The target was a bacterial GIY-YIG domain-containing protein.

Target sequence: MAKGGFVYMLASGRNGTLYLGSTVDLCRRVYEHQQAHVPGFTTRYGVIHLVWYEHYDRITDARHREYTLKKWRRAWKLALIEAMNPDWRDLSADLNG

Starting binder: DKERAEELADKLMIAAEVYAGLARAVVDPRSAYAVMSRSIRFARIRYLSRKMKEYIEELEKLQ

Here is the predicted structure of the unmutated complex.
């Protein structure tokens, strides 16, 4: 039963390639991206580090935010990441605590 | 430079929005940033305060 949702960005590194998505279970979704062993975008370019996320009480609000952010310029997405995570740390470690 | 000023204004606007969201998270558990730990949240608030000051100072120089 979904109780809310996350919108998130993965990156290959500082100023790297970005992946934007939304999910009801951020920990599981990040793990799935990191464990992808088949040839593909995330595996080929290493776009697996969680660099930004927002939580919403309803998954539909998270999906609306994702839709809005997909229309944003790259420079604006980078500014959003820099505001929240200036060191471009992999934030997945913070999700357990 | 007009392009630099627009870039700084965009950065300032986004930083201000995140700053406001972090401040709201102090009192509102439904905020997008409420799941972030308190110590990280305040570190980001302090960081954004410094960055916004830097952006404002640079914008003033371009006037």
């Amino acid at each position: 039963m979904a109780k809310g949702g996350f919108v998130y960005m993965l990156a290959s590194g500082r100023n790297g390639t970005l992946y934007l998505g939304s999910t009801v279970d951020l920990c599981r979704r990040v793990y799935e991206h990191q464990q992808a062993h088949v040839p593909g975008f995330t595996t080929r370019y290493g776009v697996i580090h969680l660099v930004w996320y927002e939580h919403y009480d309803r998954i539909t609000d998270a999906r609306h935010r994702e839709y809005t952010l997909k229309k944003w310029r790259r420079a604006w997405k980078l500014a959003l990441i820099e505001a929240m995570n200036p060191d471009w740390r992999d934030l997945s470690a913070d999700l357990n605590g | 430079d007009k392009e630099r000023a627009e870039e700084l204004a965009d950065k300032l606007m986004i930083a201000a929005e995140v700053y406001a969201g972090l401040a709201r998270a102090v009192v509102d558990p439904r905020s997008a940033y409420a799941v972030m730990s308190r110590s990280i949240r305040f570190a980001r608030i302090r960081y954004l305060s410094r960055k916004m000051k830097e952006y404002i100072e640079e914008l003033e120089k371009l006037q």

All structures and binding effects described here were computed, and none was measured experimentally.

## Trial 1

The starting binder, the first parent, received D10G, R30M and S31T. Its Asp10 packed against and hydrogen-bonded to target Trp76, Arg30 formed a salt bridge with target Asp57, and Ser31 grazed target His55. Predicted binding was essentially unchanged, so the parent stayed. Those contacts largely vanished, perhaps offset by new ones, including a salt bridge from binder Glu6 to target Arg73.

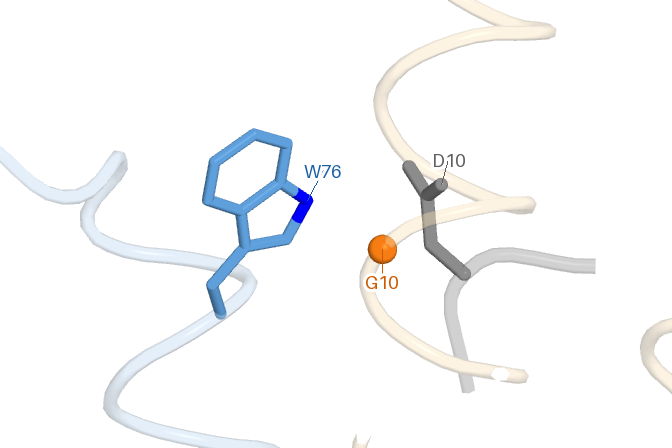
D10G beside target Trp76, with the old side chain gray, the new residue orange and the target blue. Throughout, dashed lines are the polar contacts of just the one model drawn; the text counts only contacts that most of the models share.

## Trial 2

D10V, I14Y and A32H altered Asp10 beside target Trp76, Ile14 against target Trp76, Ala79 and Leu80, and Ala32 along target Glu54 and His55. The calculation disfavored the variant. No reliable pose emerged, but the larger rings may have crowded the interface.

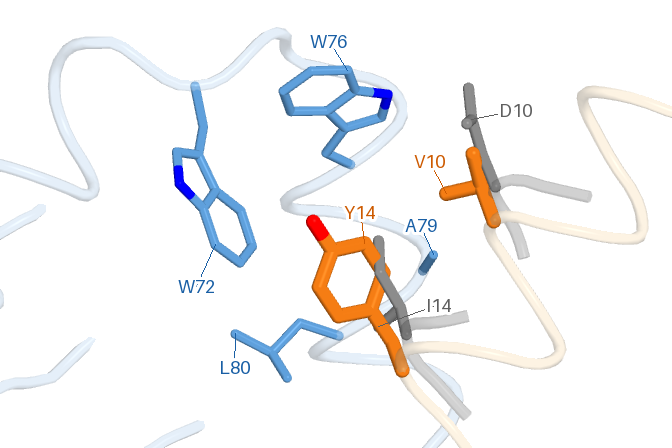
I14Y and D10V near target Trp72, Trp76, Ala79 and Leu80.

## Trial 3

D10Y, Y47K and L48W replaced residues touching target Trp76, Pro86 and Ala83, respectively. The calculation showed no clear preference, and the parent remained. In a shifted pose, Tyr10 and Trp48 kept their predecessors' packing partners, while Lys47 lost contact. A new salt bridge from binder Arg24 to target Glu54 may have compensated.

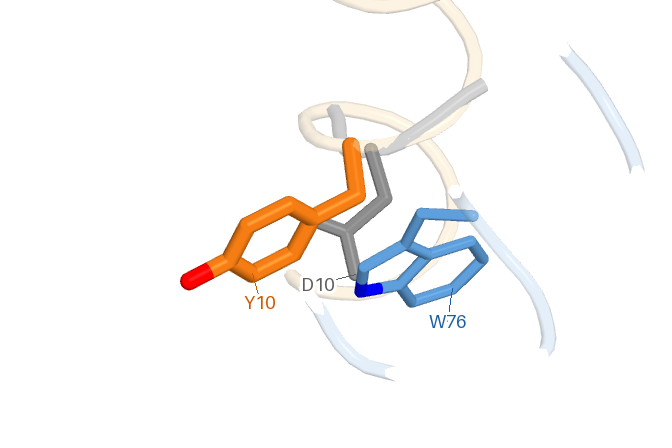
D10Y beside target Trp76, with the old binder laid onto the new pose.

## Trial 4

E17R changed a first-helix residue without steady target contact, while A32L and V35P changed loop residues lying against target Glu54 and His55, respectively. The swaps were predicted to boost binding, and the variant became the parent.

Arg17 formed a salt bridge with target Glu54 and a hydrogen bond to target Tyr56, despite approaching the target's positive Arg65. Leu32 kept the backbone pairing with target His55 and added packing on Tyr56, while binder Pro35 met target Tyr53 and Leu95. The loop also gained backbone hydrogen bonds to the target strand. Charge pairing and a stiffer, better-seated loop could both have contributed.

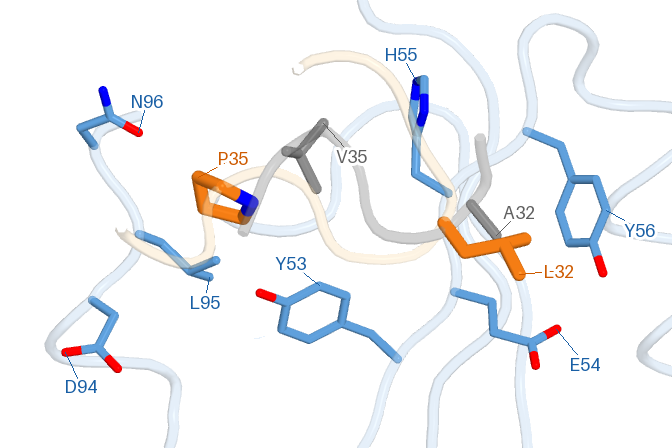
A32L and V35P near target Tyr53, Glu54, His55, Tyr56 and Leu95.

## Trial 5

M13F, R17L and P35S replaced noncontacting Met13, Arg17 at target Glu54 and Tyr56, and Pro35 at target Tyr53 and Leu95. The variant was predicted to bind more weakly. Its placement was uncertain, but leucine cannot form a salt bridge, and serine may have loosened the loop.

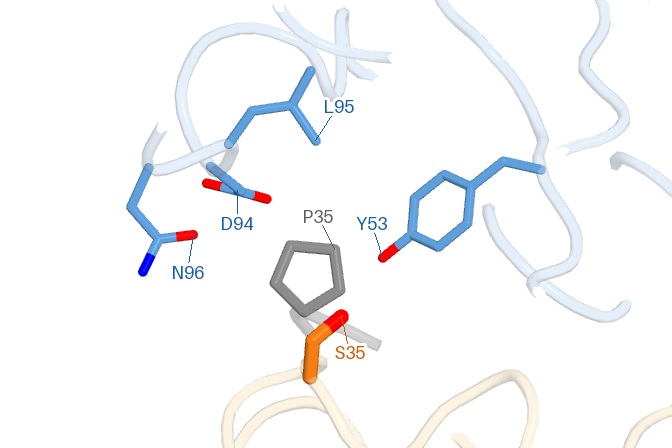
P35S laid onto the parent's pose near target Tyr53 and Leu95.

## Trial 6

Next came A15Y, V18A and R44F. Ala15 grazed target Ala83, Val18 rested on target Ala83 and Met84, and Arg44 touched target Pro86 while hydrogen-bonding to the Met84 backbone. The calculation strongly disfavored this set. It yielded no dependable pose; reduced nonpolar packing and a missing hydrogen-bond donor were plausible causes.

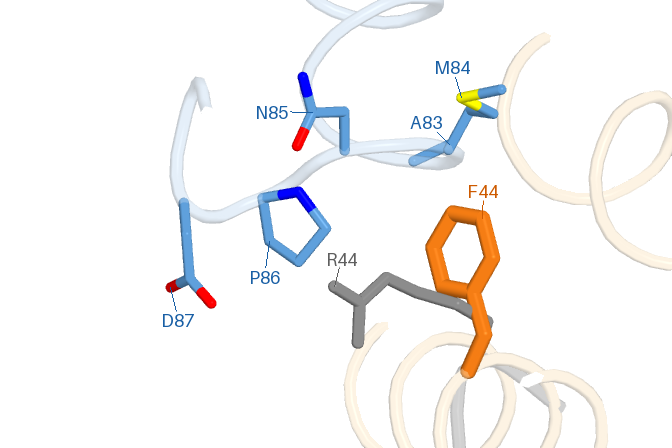
R44F laid onto the parent's pose near target Met84 and Pro86.

## Trial 7

A20G, S31G and I45L followed. Of the old residues, only Ser31 steadily engaged the target, through a backbone hydrogen bond to His55. This variant was predicted to bind more tightly and became the parent. Gly31 kept that bond and the other two stayed off the target, so their contacts did not explain the gain.

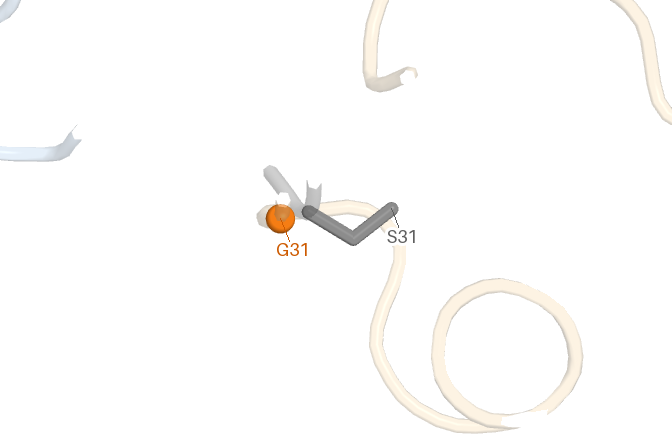
S31G, with no target residue close enough to draw.

## Trial 8

I40V, R44E and L48F changed the second helix, where Ile40 brushed target Arg89 and Asp94, Arg44 held target Met84 and Pro86, and Leu48 touched target Ala83. The swaps were predicted to diminish binding greatly. The pose was unresolved. Although glutamate might have suited nearby target Arg89, losing arginine's reach and hydrogen-bond donors possibly mattered more.

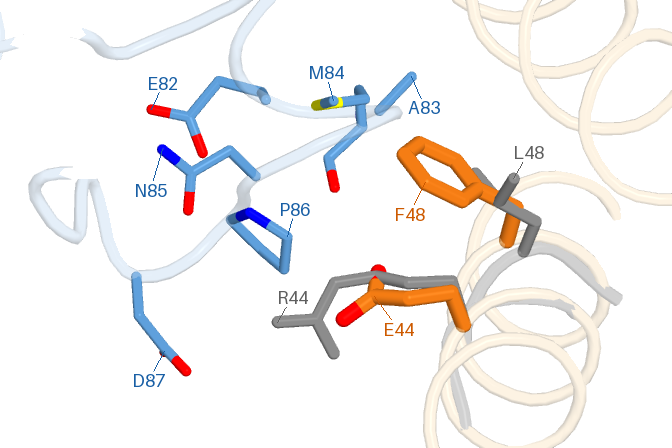
R44E and L48F laid onto the parent's pose near target Ala83, Met84 and Pro86.

## Trial 9

A15S, Y19F and R41Q altered Ala15, which grazed target Ala83, and two residues without steady target contacts. The variant was predicted to bind far more weakly. It could not be placed reliably, and the parent's contacts offered no explanation.

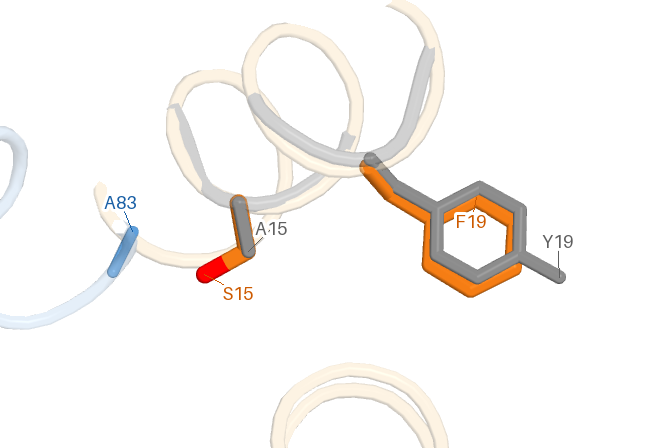
A15S and Y19F near target Ala83.

## Trial 10

V18M, R30N and R44V replaced Val18 on target Ala83 and Met84, Arg30 at the fringe of target His55 and Asp57, and Arg44 on target Met84 and Pro86. The combination was heavily disfavored by the calculation. No trustworthy pose resulted. As in trial 6, positions 18 and 44 changed together, so either could have been responsible.

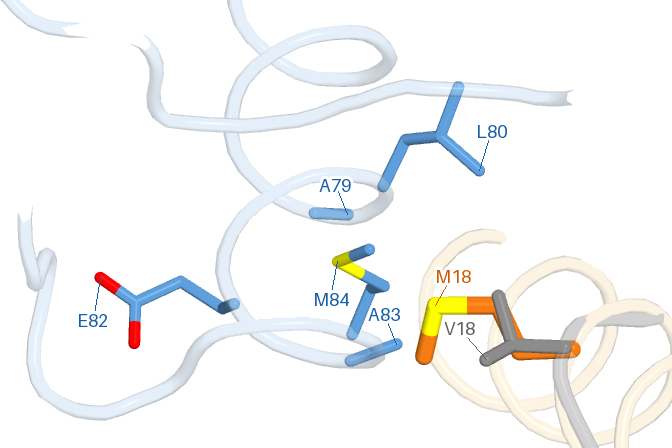
V18M laid onto the parent's pose near target Ala83 and Met84.

## Trial 11

D10T, I14L and A34L changed Asp10 on target Trp76, Ile14 among target Trp72, Trp76, Ala79 and Leu80, and Ala34 on target His55. Predicted binding diminished sharply, with no clear pose. Since position 10 had accepted glycine and tyrosine, a need for isoleucine's shape at 14 would fit both this result and trial 2, though the accompanying swaps remained suspects.

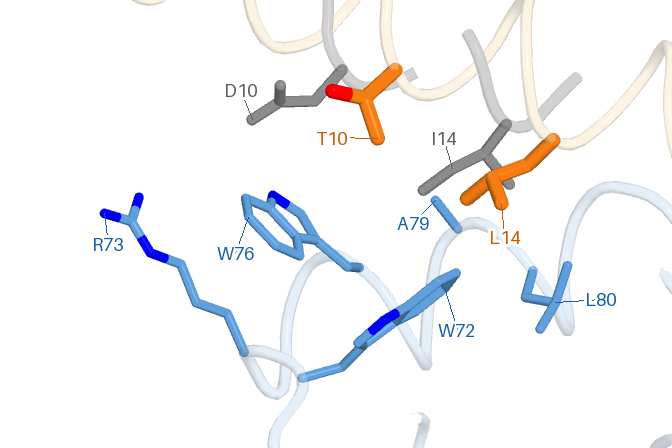
I14L and D10T near target Trp72, Trp76, Ala79 and Leu80.

## Trial 12

K11Y, R17M and P35F were combined. Lys11 skimmed target Ala79, Arg17 bonded to target Glu54 and Tyr56, and Pro35 lay against target Phe6, Tyr53 and Leu95. The calculation strongly disfavored the result and left its placement uncertain. Losing the charge pair, the loop's rigidity or both may have been the cause.

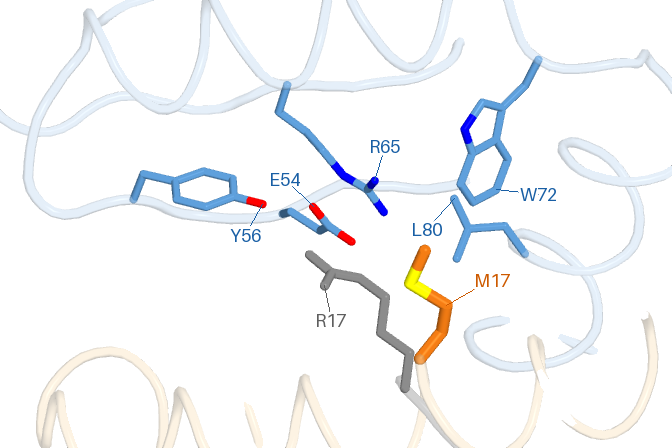
R17M laid onto the parent's pose near target Glu54, Tyr56 and Arg65.

## Trial 13

A5K, A23V and P29G replaced residues with no lasting target contact. They were predicted to boost binding greatly, giving a new parent. The new residues also stayed off the target, but binder Tyr47 gained a hydrogen bond to the target's Glu82 backbone and packing on its Ala83. Binder Pro35 exchanged target Leu95 for His55. The effect was probably indirect, perhaps a resettling of the helices and loop.

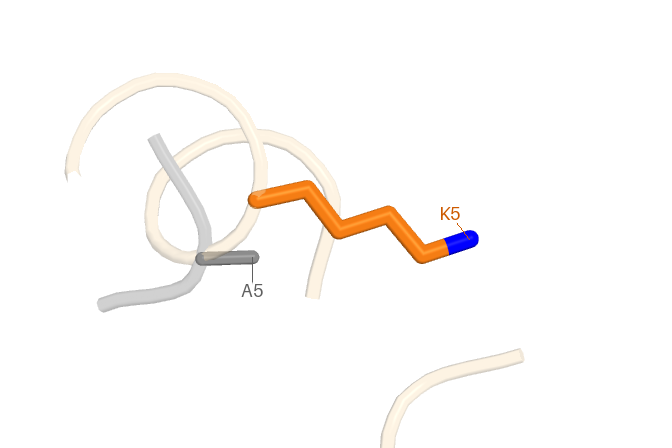
A5K, with no target residue close enough to draw.

## Trial 14

K5A, P35S and I40G changed noncontacting Lys5, Pro35 on target Phe6, Tyr53 and His55, and Ile40, which brushed target Arg89 and Asp94. This variant was predicted to bind much more weakly. Ser35 retained only target Tyr53, Gly40 made no steady contact, and binder Tyr47 lost its recent gains. Serine may have slackened the loop, and glycine the helix.

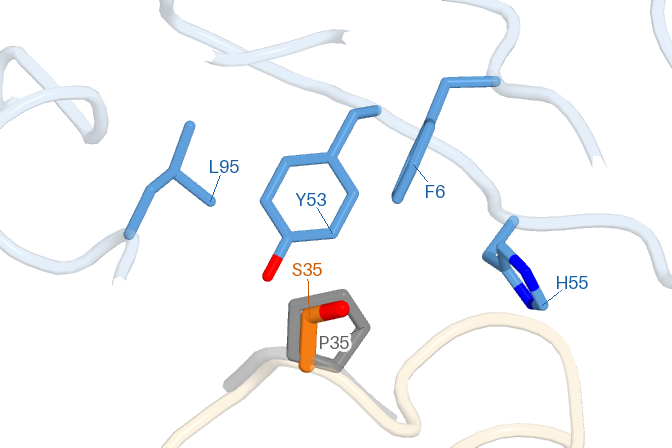
P35S near target Phe6, Tyr53, His55 and Leu95.

## Trial 15

R17M, Y33N and P35W replaced Arg17 at target Glu54 and Tyr56, Tyr33 on target Tyr53, Glu54 and Met84, and Pro35 on the target's aromatic cluster. The swaps were strongly disfavored by the calculation. Met17 touched target Trp72 instead, while Asn33 and Trp35 only grazed target Tyr53. Binder Gly31 and Leu32 lost their backbone bonds to target His55, suggesting that the loop had peeled away.

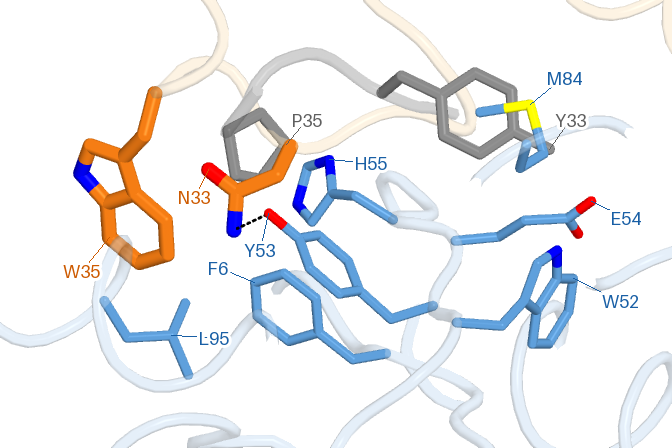
P35W and Y33N near target Phe6, Tyr53, Glu54, His55 and Met84.

## Trial 16

L32Y, R44Q and L48P altered Leu32 along target Glu54 to Tyr56, Arg44 on target Met84 and Pro86, and Leu48 on target Ala83. Much weaker binding was predicted, without a credible pose. Tyrosine may have crowded the strand, glutamine may have fallen short, and proline tends to disrupt helices.

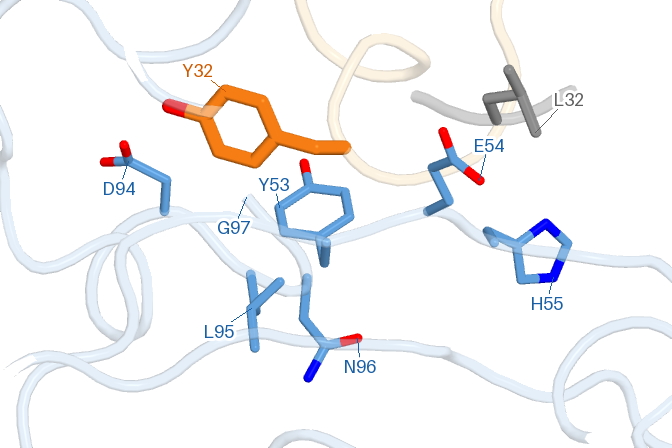
L32Y laid onto the parent's pose near target Tyr53, Glu54 and His55.

## Trial 17

R30K, P35W and L48V changed Arg30, which skimmed target Asp57, Pro35 on target Phe6, Tyr53 and His55, and Leu48 on target Ala83. The calculation disfavored the variant. Trp35 packed against target Phe6, His55, Leu95 and Asn96, pairing with the last one's backbone. However, Val48 scarcely reached target Ala83, and binder Gly31 and Tyr47 lost their hydrogen bonds to the target. These losses apparently outweighed the added contacts.

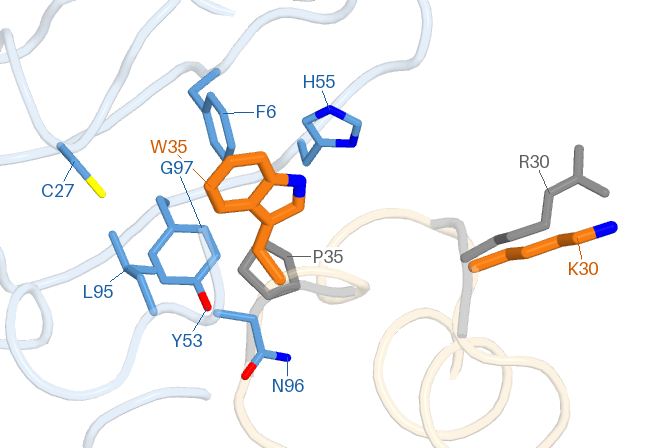
P35W and R30K near target Phe6, Tyr53, His55, Leu95 and Asn96.

## The resulting design

The best design came from trial 13 and was predicted to bind far more tightly than the start. It carried A5K, E17R, A20G, A23V, P29G, S31G, A32L, V35P and I45L.

Final binder: DKERKEELADKLMIAARVYGGLVRAVVDGRGLYAPMSRSIRFARLRYLSRKMKEYIEELEKLQ

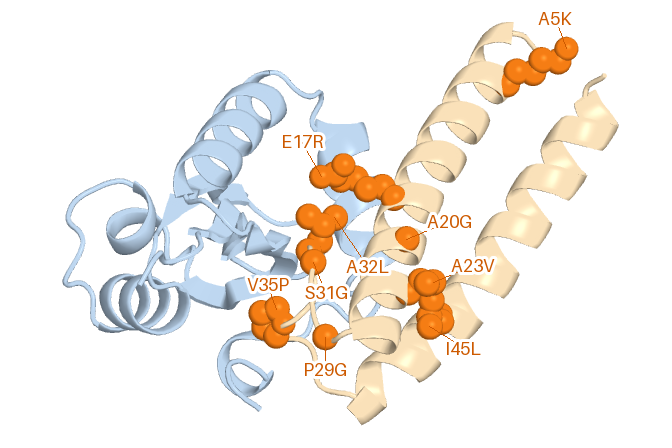
The final complex, with the target pale blue, the binder pale orange and side chains differing from the start as orange spheres.

Because swaps were never tested singly, each positional preference is an inference. On the binder's first helix, the predictions favored branched, nonpolar Ile14 and Val18 against the target's hydrophobic surface from Trp72 to Met84, with long, positive Arg17 reaching target Glu54 and Tyr56. In the loop, they favored Gly31, Leu32, Tyr33 and rigid Pro35, combining backbone hydrogen bonds with packing along the target strand from Tyr53 to Tyr56. On the second helix, they favored Arg44 and Tyr47 as donors to the target backbone, with nonpolar Leu48 on target Ala83.

Binder positions 10 and 30 appeared more tolerant. The calculation disfavored every combination that replaced Ile14, Arg17, Val18, Pro35 or Arg44, or put an aromatic ring at position 32, making these the changes to avoid.